Researcher: How does an antibody grip a site where acidic and basic side chains crowd together beside small nonpolar patches? That is the surface offered by this antibiotic biosynthesis monooxygenase from Desulfovibrio.

Target: MTSHVRVTAVLIALPGKSDAVKAAIETVVPHTRKEEGCIQYDPHRCTTDSNKFLFFEEWVSQDHLDAHLHQPHLLAFREKVSGLLAHAPEVLVWKPL

Starting antibody Fv: VH: DVQLQESGPGLVKPSQSLSLTCSVTGYSINGFSVWSWIRQFPGNKLEWMGYIIFFDRIEFNPSLKSRFSITRDTSKNQFFLKLNSVTTEDTATYYCTRERISPEYEYFWGQGTSVTVSS VL: DIQLTQTTSSLSASLGDRVTISCRASQDISYSVNWYQQKPDGTVKLLIYYGSYLQSGVPSRFTASGSGRDYSLAISNLEQEDIATYFCQQDLKAPWTFGGGTKLEIK

Modelled complex:
Amino acid sequence: MTSHVRVTAVLIALPGKSDAVKAAIETVVPHTRKEEGCIQYDPHRCTTDSNKFLFFEEWVSQDHLDAHLHQPHLLAFREKVSGLLAHAPEVLVWKPL
Amino acid sequence: DVQLQESGPGLVKPSQSLSLTCSVTGYSINGFSVWSWIRQFPGNKLEWMGYIIFFDRIEFNPSLKSRFSITRDTSKNQFFLKLNSVTTEDTATYYCTRERISPEYEYFWGQGTSVTVSS
Amino acid sequence: DIQLTQTTSSLSASLGDRVTISCRASQDISYSVNWYQQKPDGTVKLLIYYGSYLQSGVPSRFTASGSGRDYSLAISNLEQEDIATYFCQQDLKAPWTFGGGTKLEIK
Repeated sequence: MTSHVRVTAVLIALPGKSDAVKAAIETVVPHTRKEEGCIQYDPHRCTTDSNKFLFFEEWVSQDHLDAHLHQPHLLAFREKVSGLLAHAPEVLVWKPL
Repeated sequence: DVQLQESGPGLVKPSQSLSLTCSVTGYSINGFSVWSWIRQFPGNKLEWMGYIIFFDRIEFNPSLKSRFSITRDTSKNQFFLKLNSVTTEDTATYYCTRERISPEYEYFWGQGTSVTVSS
Repeated sequence: DIQLTQTTSSLSASLGDRVTISCRASQDISYSVNWYQQKPDGTVKLLIYYGSYLQSGVPSRFTASGSGRDYSLAISNLEQEDIATYFCQQDLKAPWTFGGGTKLEIK
């Protein structure tokens, strides 16, 4: 299981939109955590910038992450936040050292 | 073919513990599905009791948390409900279920097993 | 807890009719609603998930729609096999609560 896929996603809300971004995050998390291969899916809010959010994710494989990217709950989430963010999300894939 | 079968006592006395078994065929319970217990009271009201998923992650109905537990035995491909300190209000039909979110959505219910709590 | 209300507890219709079953949540549930069919023998089958997605193997005469707090299941061209009780369920926020059910009878 050394081939787990680790992902961070950073979202920055437009001024005045951070509560709407938080609400959208709350709608996607319960569904994602039930998905096959979802080991971890944890949203965070930055303590020094309330407009900044971080997802830490871990998936069993790339195939599981790919299946996640097609799920109705994620597609709905992306549509909902597309008008609420200052920039495109920063999405990075990581390997452990 | 995934199949789920509930088993256990049909009659339990008040203040005792209720124990039910869900036997699963056609899929490994150690997979990434969501394994749940749901009960249906007389009068048709449904109540989600709780579930267990991979890595023994558990969620349960707060109204039951002090009395309810859910566990699994991967060597027998079974998962279990235990409900302590039952009352007549726990009389219901108990279902075990398997939910799979991805890659395709599936949701299977067992046949249900009737449990009466009575002196 | 999020409460789901199905105000119609029973519904009578003729073969070939179209019926609509309503489900109202106590708060916005953002399409996080499933619909189930429970046959008279107690067997339960998923019909619709995430607001409007039809489960594989379910006839296309079952449709669902809604947003926010208000959701509905529609059944077109009613058939004898549609005699059942229909439940909505929300899966946005635990505990995963159910509506009280709507019993459909065919005249």

Modeller: All structures and binding effects here come from computation, not measurement. Numbering runs sequentially along each chain, and antibody residues are marked heavy or light. At the start, the heavy chain covers the target's helical K34, loop residues E35 to C38 and strand residue I39. The light chain meets helices bearing target T27, H31, P72, H73 and A76.

Researcher: If the starting design acquires heavy E59L, which way does binding move?

Modeller: Sharply downward, the prediction says. This CDR-H2 glutamate has no steady target contact, yet with leucine the complex cannot be placed reliably. The contacts don't explain the loss, and the start remains the working design.

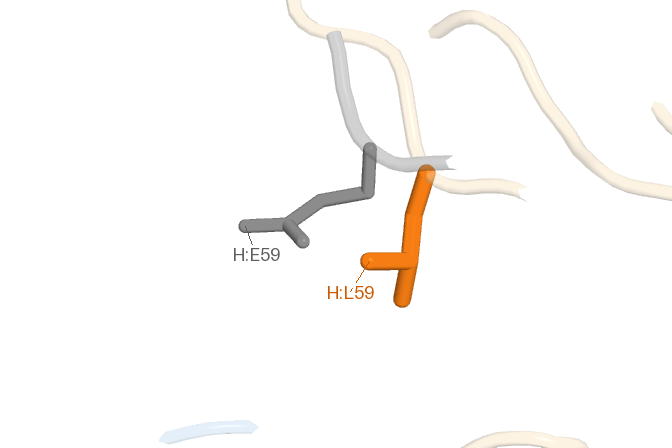
Heavy E59L has no target residue close enough to draw; close-ups show old side chains in gray, new ones in orange and target residues in blue. Each close-up shows one of several predicted models, with close polar atoms joined by dashes; the text counts only contacts that most of the models share.

Researcher: Is heavy R57Q + light Y53L + light L92I a tighter or looser binder?

Modeller: Far looser, as modelled. Originally, heavy R57 in CDR-H2 grazes target R33, C38 and I39, light Y53 in CDR-L2 rests on P72, and light L92 in CDR-L3 rests on T27. The variant has no dependable binding geometry, and no single edit can be blamed. All are dropped.

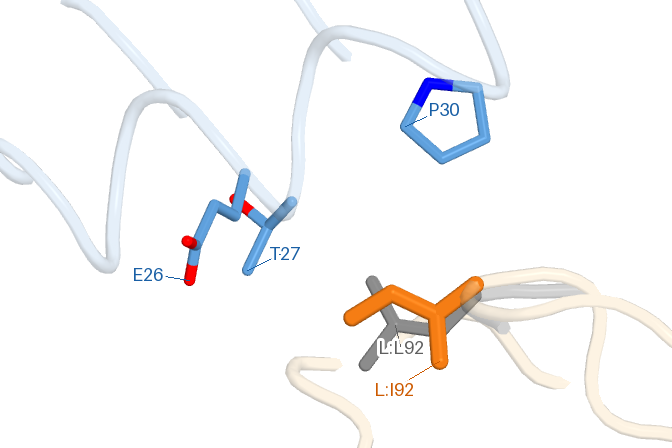
Light L92I with target E26, T27 and P30.

Researcher: Does heavy Y51N improve on the working design?

Modeller: No, it is a predicted step backward, so tyrosine stays. Its ring, in CDR-H2, lies against target K34, while asparagine makes no lasting contact. Lysine has a long hydrocarbon stem, which the short amide probably cannot cover.

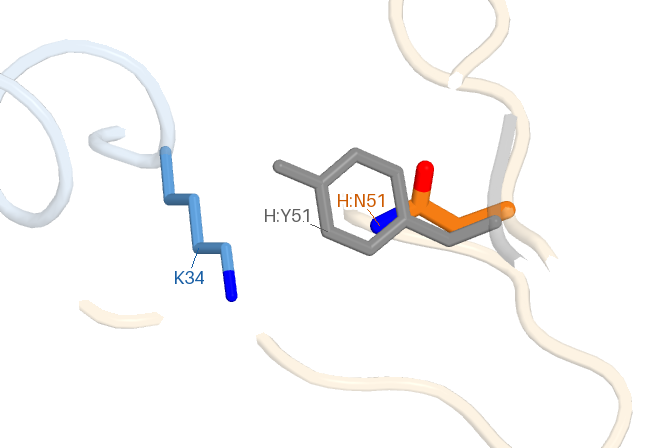
Heavy Y51N with target K34.

Researcher: How does heavy F54W + light L92Y affect the favourability of binding?

Modeller: It goes down in the calculation, and neither edit is kept. Heavy F54 in CDR-H2 sits against target C38 and I39, and light L92 against T27. Both replacements are bulkier, so crowding is possible, but the resulting structure is too uncertain to tell.

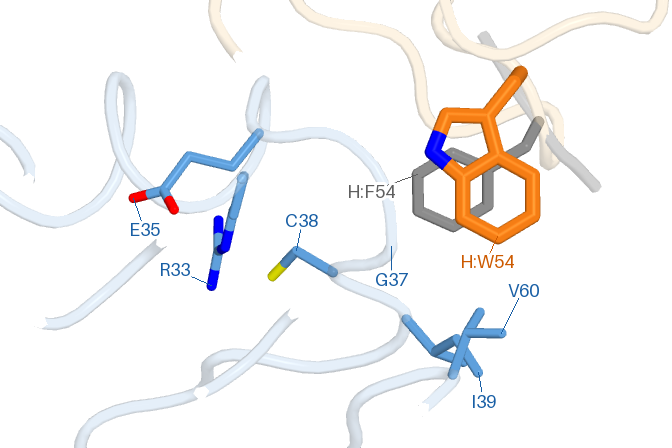
Heavy F54W with target R33, E35, G37, C38, I39 and V60.

Researcher: Does heavy F32Y + heavy Y51R + light L92I hold the target as well as before?

Modeller: No, its predicted hold is much weaker. Heavy F32 in CDR-H1 originally covers target E36, G37 and V60. The edits add a hydroxyl there, put a positive charge where tyrosine meets target K34, and reshape the contact with T27. Repulsion is plausible, but no trustworthy arrangement emerges. The working design stands.

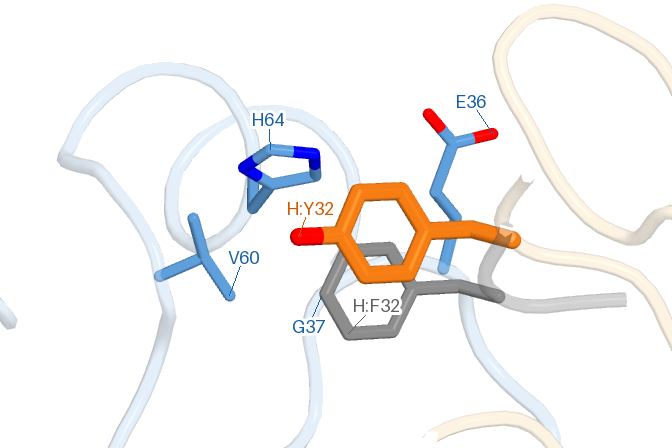
Heavy F32Y with target E36, G37, V60 and H64.

Researcher: Which way does binding move with heavy F32G + heavy I53R + heavy F54L?

Modeller: Strongly upward in the model, making this the working design. In CDR-H2, heavy I53 only brushes target R33, whereas arginine hydrogen-bonds to the backbone of R33, E35 and C38. Its several donors suit exposed carbonyl oxygens. Heavy G32 just skims target E36, heavy L54 moves onto G37, and heavy R57 settles against I39. Removing two rings may make room for the arginine, though the edits share the credit.

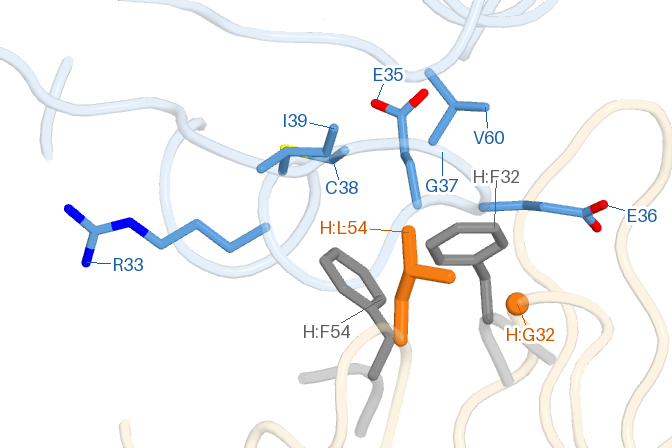
Heavy F32G and heavy F54L with target R33, E35, E36, G37, C38, I39 and V60.

Researcher: Is heavy R100I + light Y50N tighter or looser?

Modeller: Much looser by prediction, so both are discarded. Heavy R100 in CDR-H3 forms a salt bridge with target E36, which isoleucine can only lean against. Light Y50 in CDR-L2 spans target H31, P72, H73 and A76, while asparagine offers just a hydrogen bond to H31. Heavy R53 also loses its bond to target R33's backbone and sits near that residue's like charge. Either edit could be responsible.

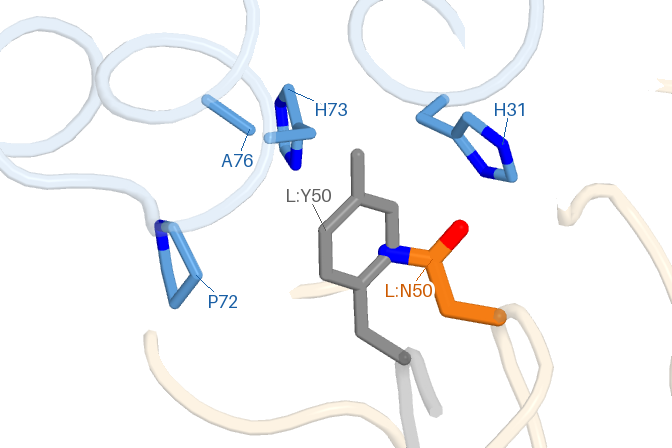
Light Y50N with target H31, P72, H73 and A76.

Researcher: Is light Q55M + light W96E an improvement?

Modeller: Yes, a predicted improvement, and both carry forward. Light W96 in CDR-L3 scarcely reaches target P30, while glutamate forms a salt bridge with K34. Light position 55, in CDR-L2, has no steady contact either way. The charge pairing is a tempting explanation, but this design doesn't isolate it.

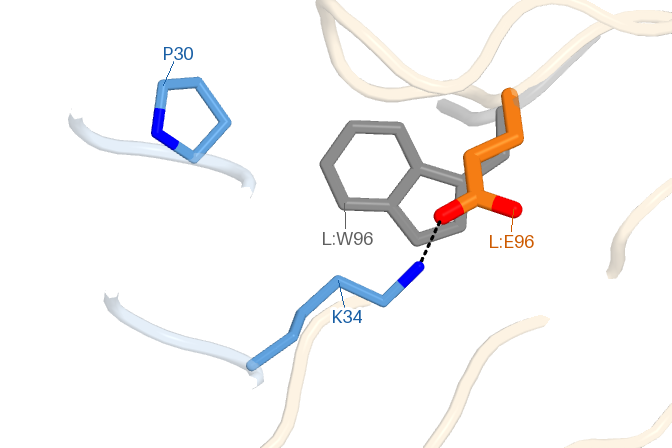
Light W96E with target P30 and K34.

Researcher: What does heavy S102G do to the favourability of binding?

Modeller: The computed favourability goes up, and glycine joins the working design. The CDR-H3 serine hydrogen-bonds to target E36's backbone and touches Q71. Glycine bonds to Q71 through its own backbone, heavy I101 gains a backbone-to-backbone bond with E36, and heavy P103 meets A67. Losing the side chain probably lets the loop sit closer.

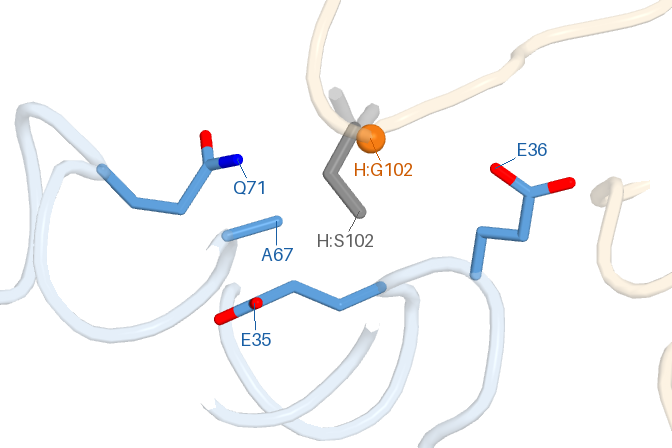
Heavy S102G with target E35, E36, A67 and Q71.

Researcher: Does light E96T hold on as well?

Modeller: Yes, about as well in the model, though glutamate stays. Threonine loses the salt bridge to target K34, while heavy R53 picks up a bond to E35's backbone. The bridge therefore looks dispensable. The earlier gain may owe something to removing tryptophan, or to light M55.

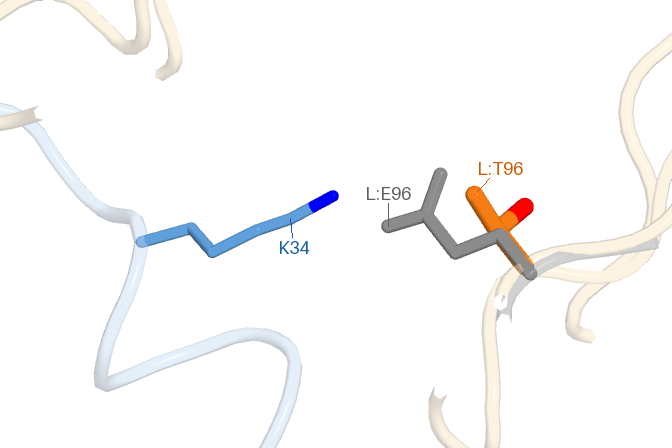
Light E96T with target K34.

Researcher: Where does binding go with heavy G102S + light S32I?

Modeller: Steeply downward, as predicted, so neither is kept. Serine returns where glycine bonds to target Q71, and isoleucine removes the CDR-L1 hydroxyl that can hydrogen-bond to target H31. The complex has no convincing arrangement. Serine is already the less favoured choice at heavy 102, but the isoleucine's share is unknown.

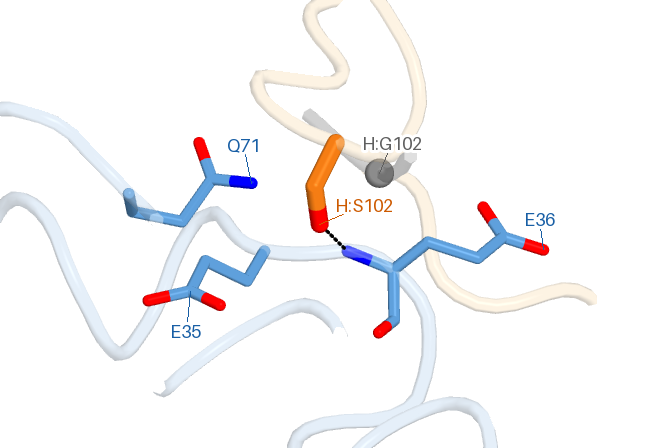
Heavy G102S with target E35, E36 and Q71.

Researcher: Is heavy L54V tighter or looser?

Modeller: Neither; predicted affinity roughly matches, and leucine stays. By now it only grazes target C38, I39 and V60, and the shorter valine makes no steady contact. This side chain apparently contributes little here.

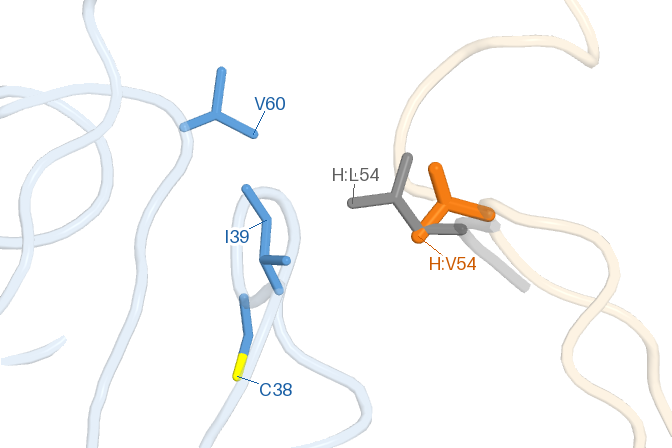
Heavy L54V with target C38, I39 and V60.

Researcher: Does light Y50I + light E96D improve matters?

Modeller: No, it is modelled as roughly equal, and the working design is unchanged. Isoleucine keeps target H31 and P72 but gives up H73 and A76. The shorter aspartate loses the bridge to K34. Light Y31 may compensate, taking over target T27 from light S30 and bonding to H73's backbone.

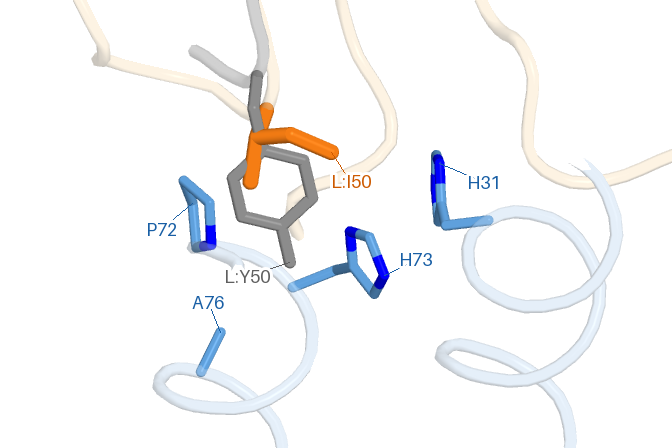
Light Y50I with target H31, P72, H73 and A76.

Researcher: How does heavy R100K + light Y50D affect favourability?

Modeller: It falls a long way in the prediction, and both are dropped. Lysine keeps the salt bridge with target E36, but aspartate hardly meets H31, P72 and H73. Heavy G102 loses target Q71, heavy P103 loses A67, and light S30 loses a hydrogen bond to K80. A small charged group probably covers this patch poorly, although the lysine may also unsettle CDR-H3.

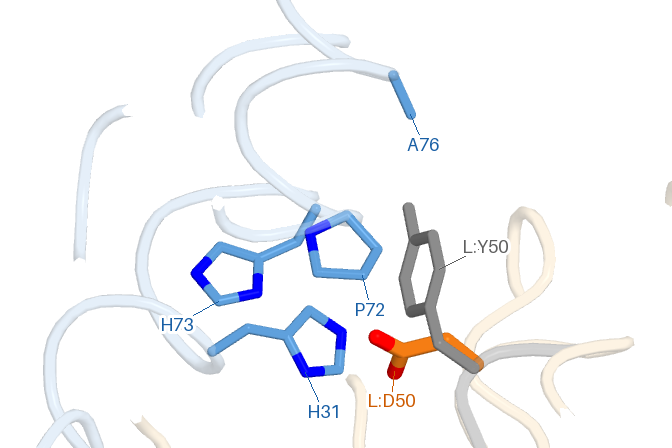
Light Y50D with target H31, P72, H73 and A76.

Researcher: Does light Y50L hold on as well?

Modeller: Yes, the expected hold is about the same, and tyrosine stays. Leucine covers target H31, P72 and H73, missing A76, while light Y31 again moves onto T27 and H73. Nonpolar bulk seems sufficient, even without a ring.

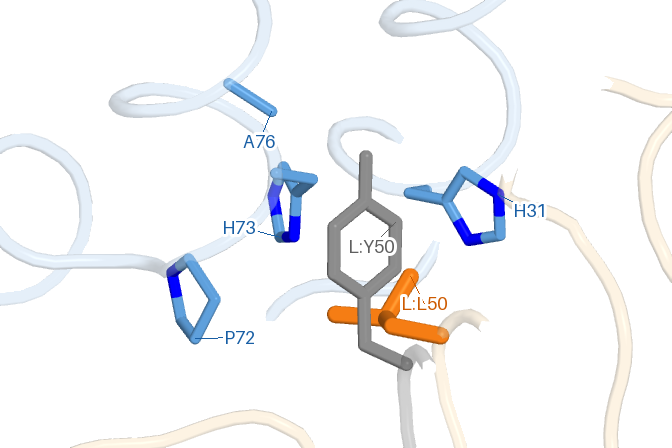
Light Y50L with target H31, P72, H73 and A76.

Researcher: Which design is best overall?

Modeller: The one carrying heavy F32G + I53R + F54L + S102G and light Q55M + W96E. It is predicted to bind far better than the start, with a confidently modelled interface.

Final sequences: VH: DVQLQESGPGLVKPSQSLSLTCSVTGYSINGGSVWSWIRQFPGNKLEWMGYIRLFDRIEFNPSLKSRFSITRDTSKNQFFLKLNSVTTEDTATYYCTRERIGPEYEYFWGQGTSVTVSS VL: DIQLTQTTSSLSASLGDRVTISCRASQDISYSVNWYQQKPDGTVKLLIYYGSYLMSGVPSRFTASGSGRDYSLAISNLEQEDIATYFCQQDLKAPETFGGGTKLEIK

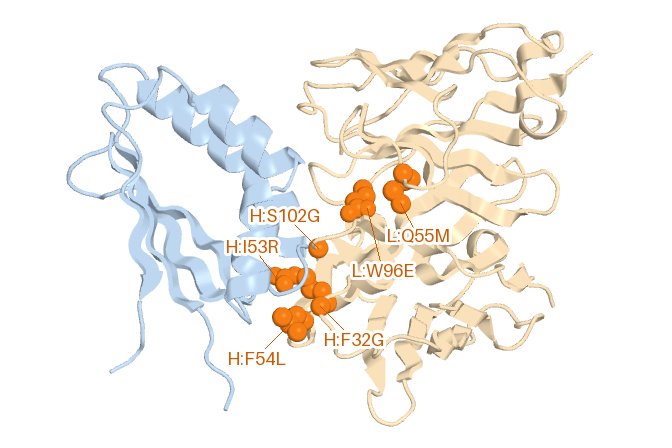
The whole final complex, with the target pale blue, the binder pale orange and side chains that differ from the start as orange spheres.

Researcher: What does this target want from a binder?

Modeller: The predictions favour close contact along target R33 to I39. That means arginine at heavy 53 for the backbone, accompanied by smaller residues at heavy 32 and 54, and glycine at heavy 102 so that CDR-H3 can bond to E36 and Q71. They favour tyrosine at heavy 51 over target K34, which also pairs with heavy E99 and light E96, though the latter charge appears optional. Heavy R100 pairs with target E36, light S32 bonds to H31, and light 50 suits a sizeable hydrophobic side chain against H31 and P72.

The predictions argue against asparagine at heavy 51, serine at heavy 102 and leucine at heavy 59. Small polar residues at light 50, replacements for heavy R100 and extra bulk at heavy 54 also look risky, though that evidence comes only from combined edits.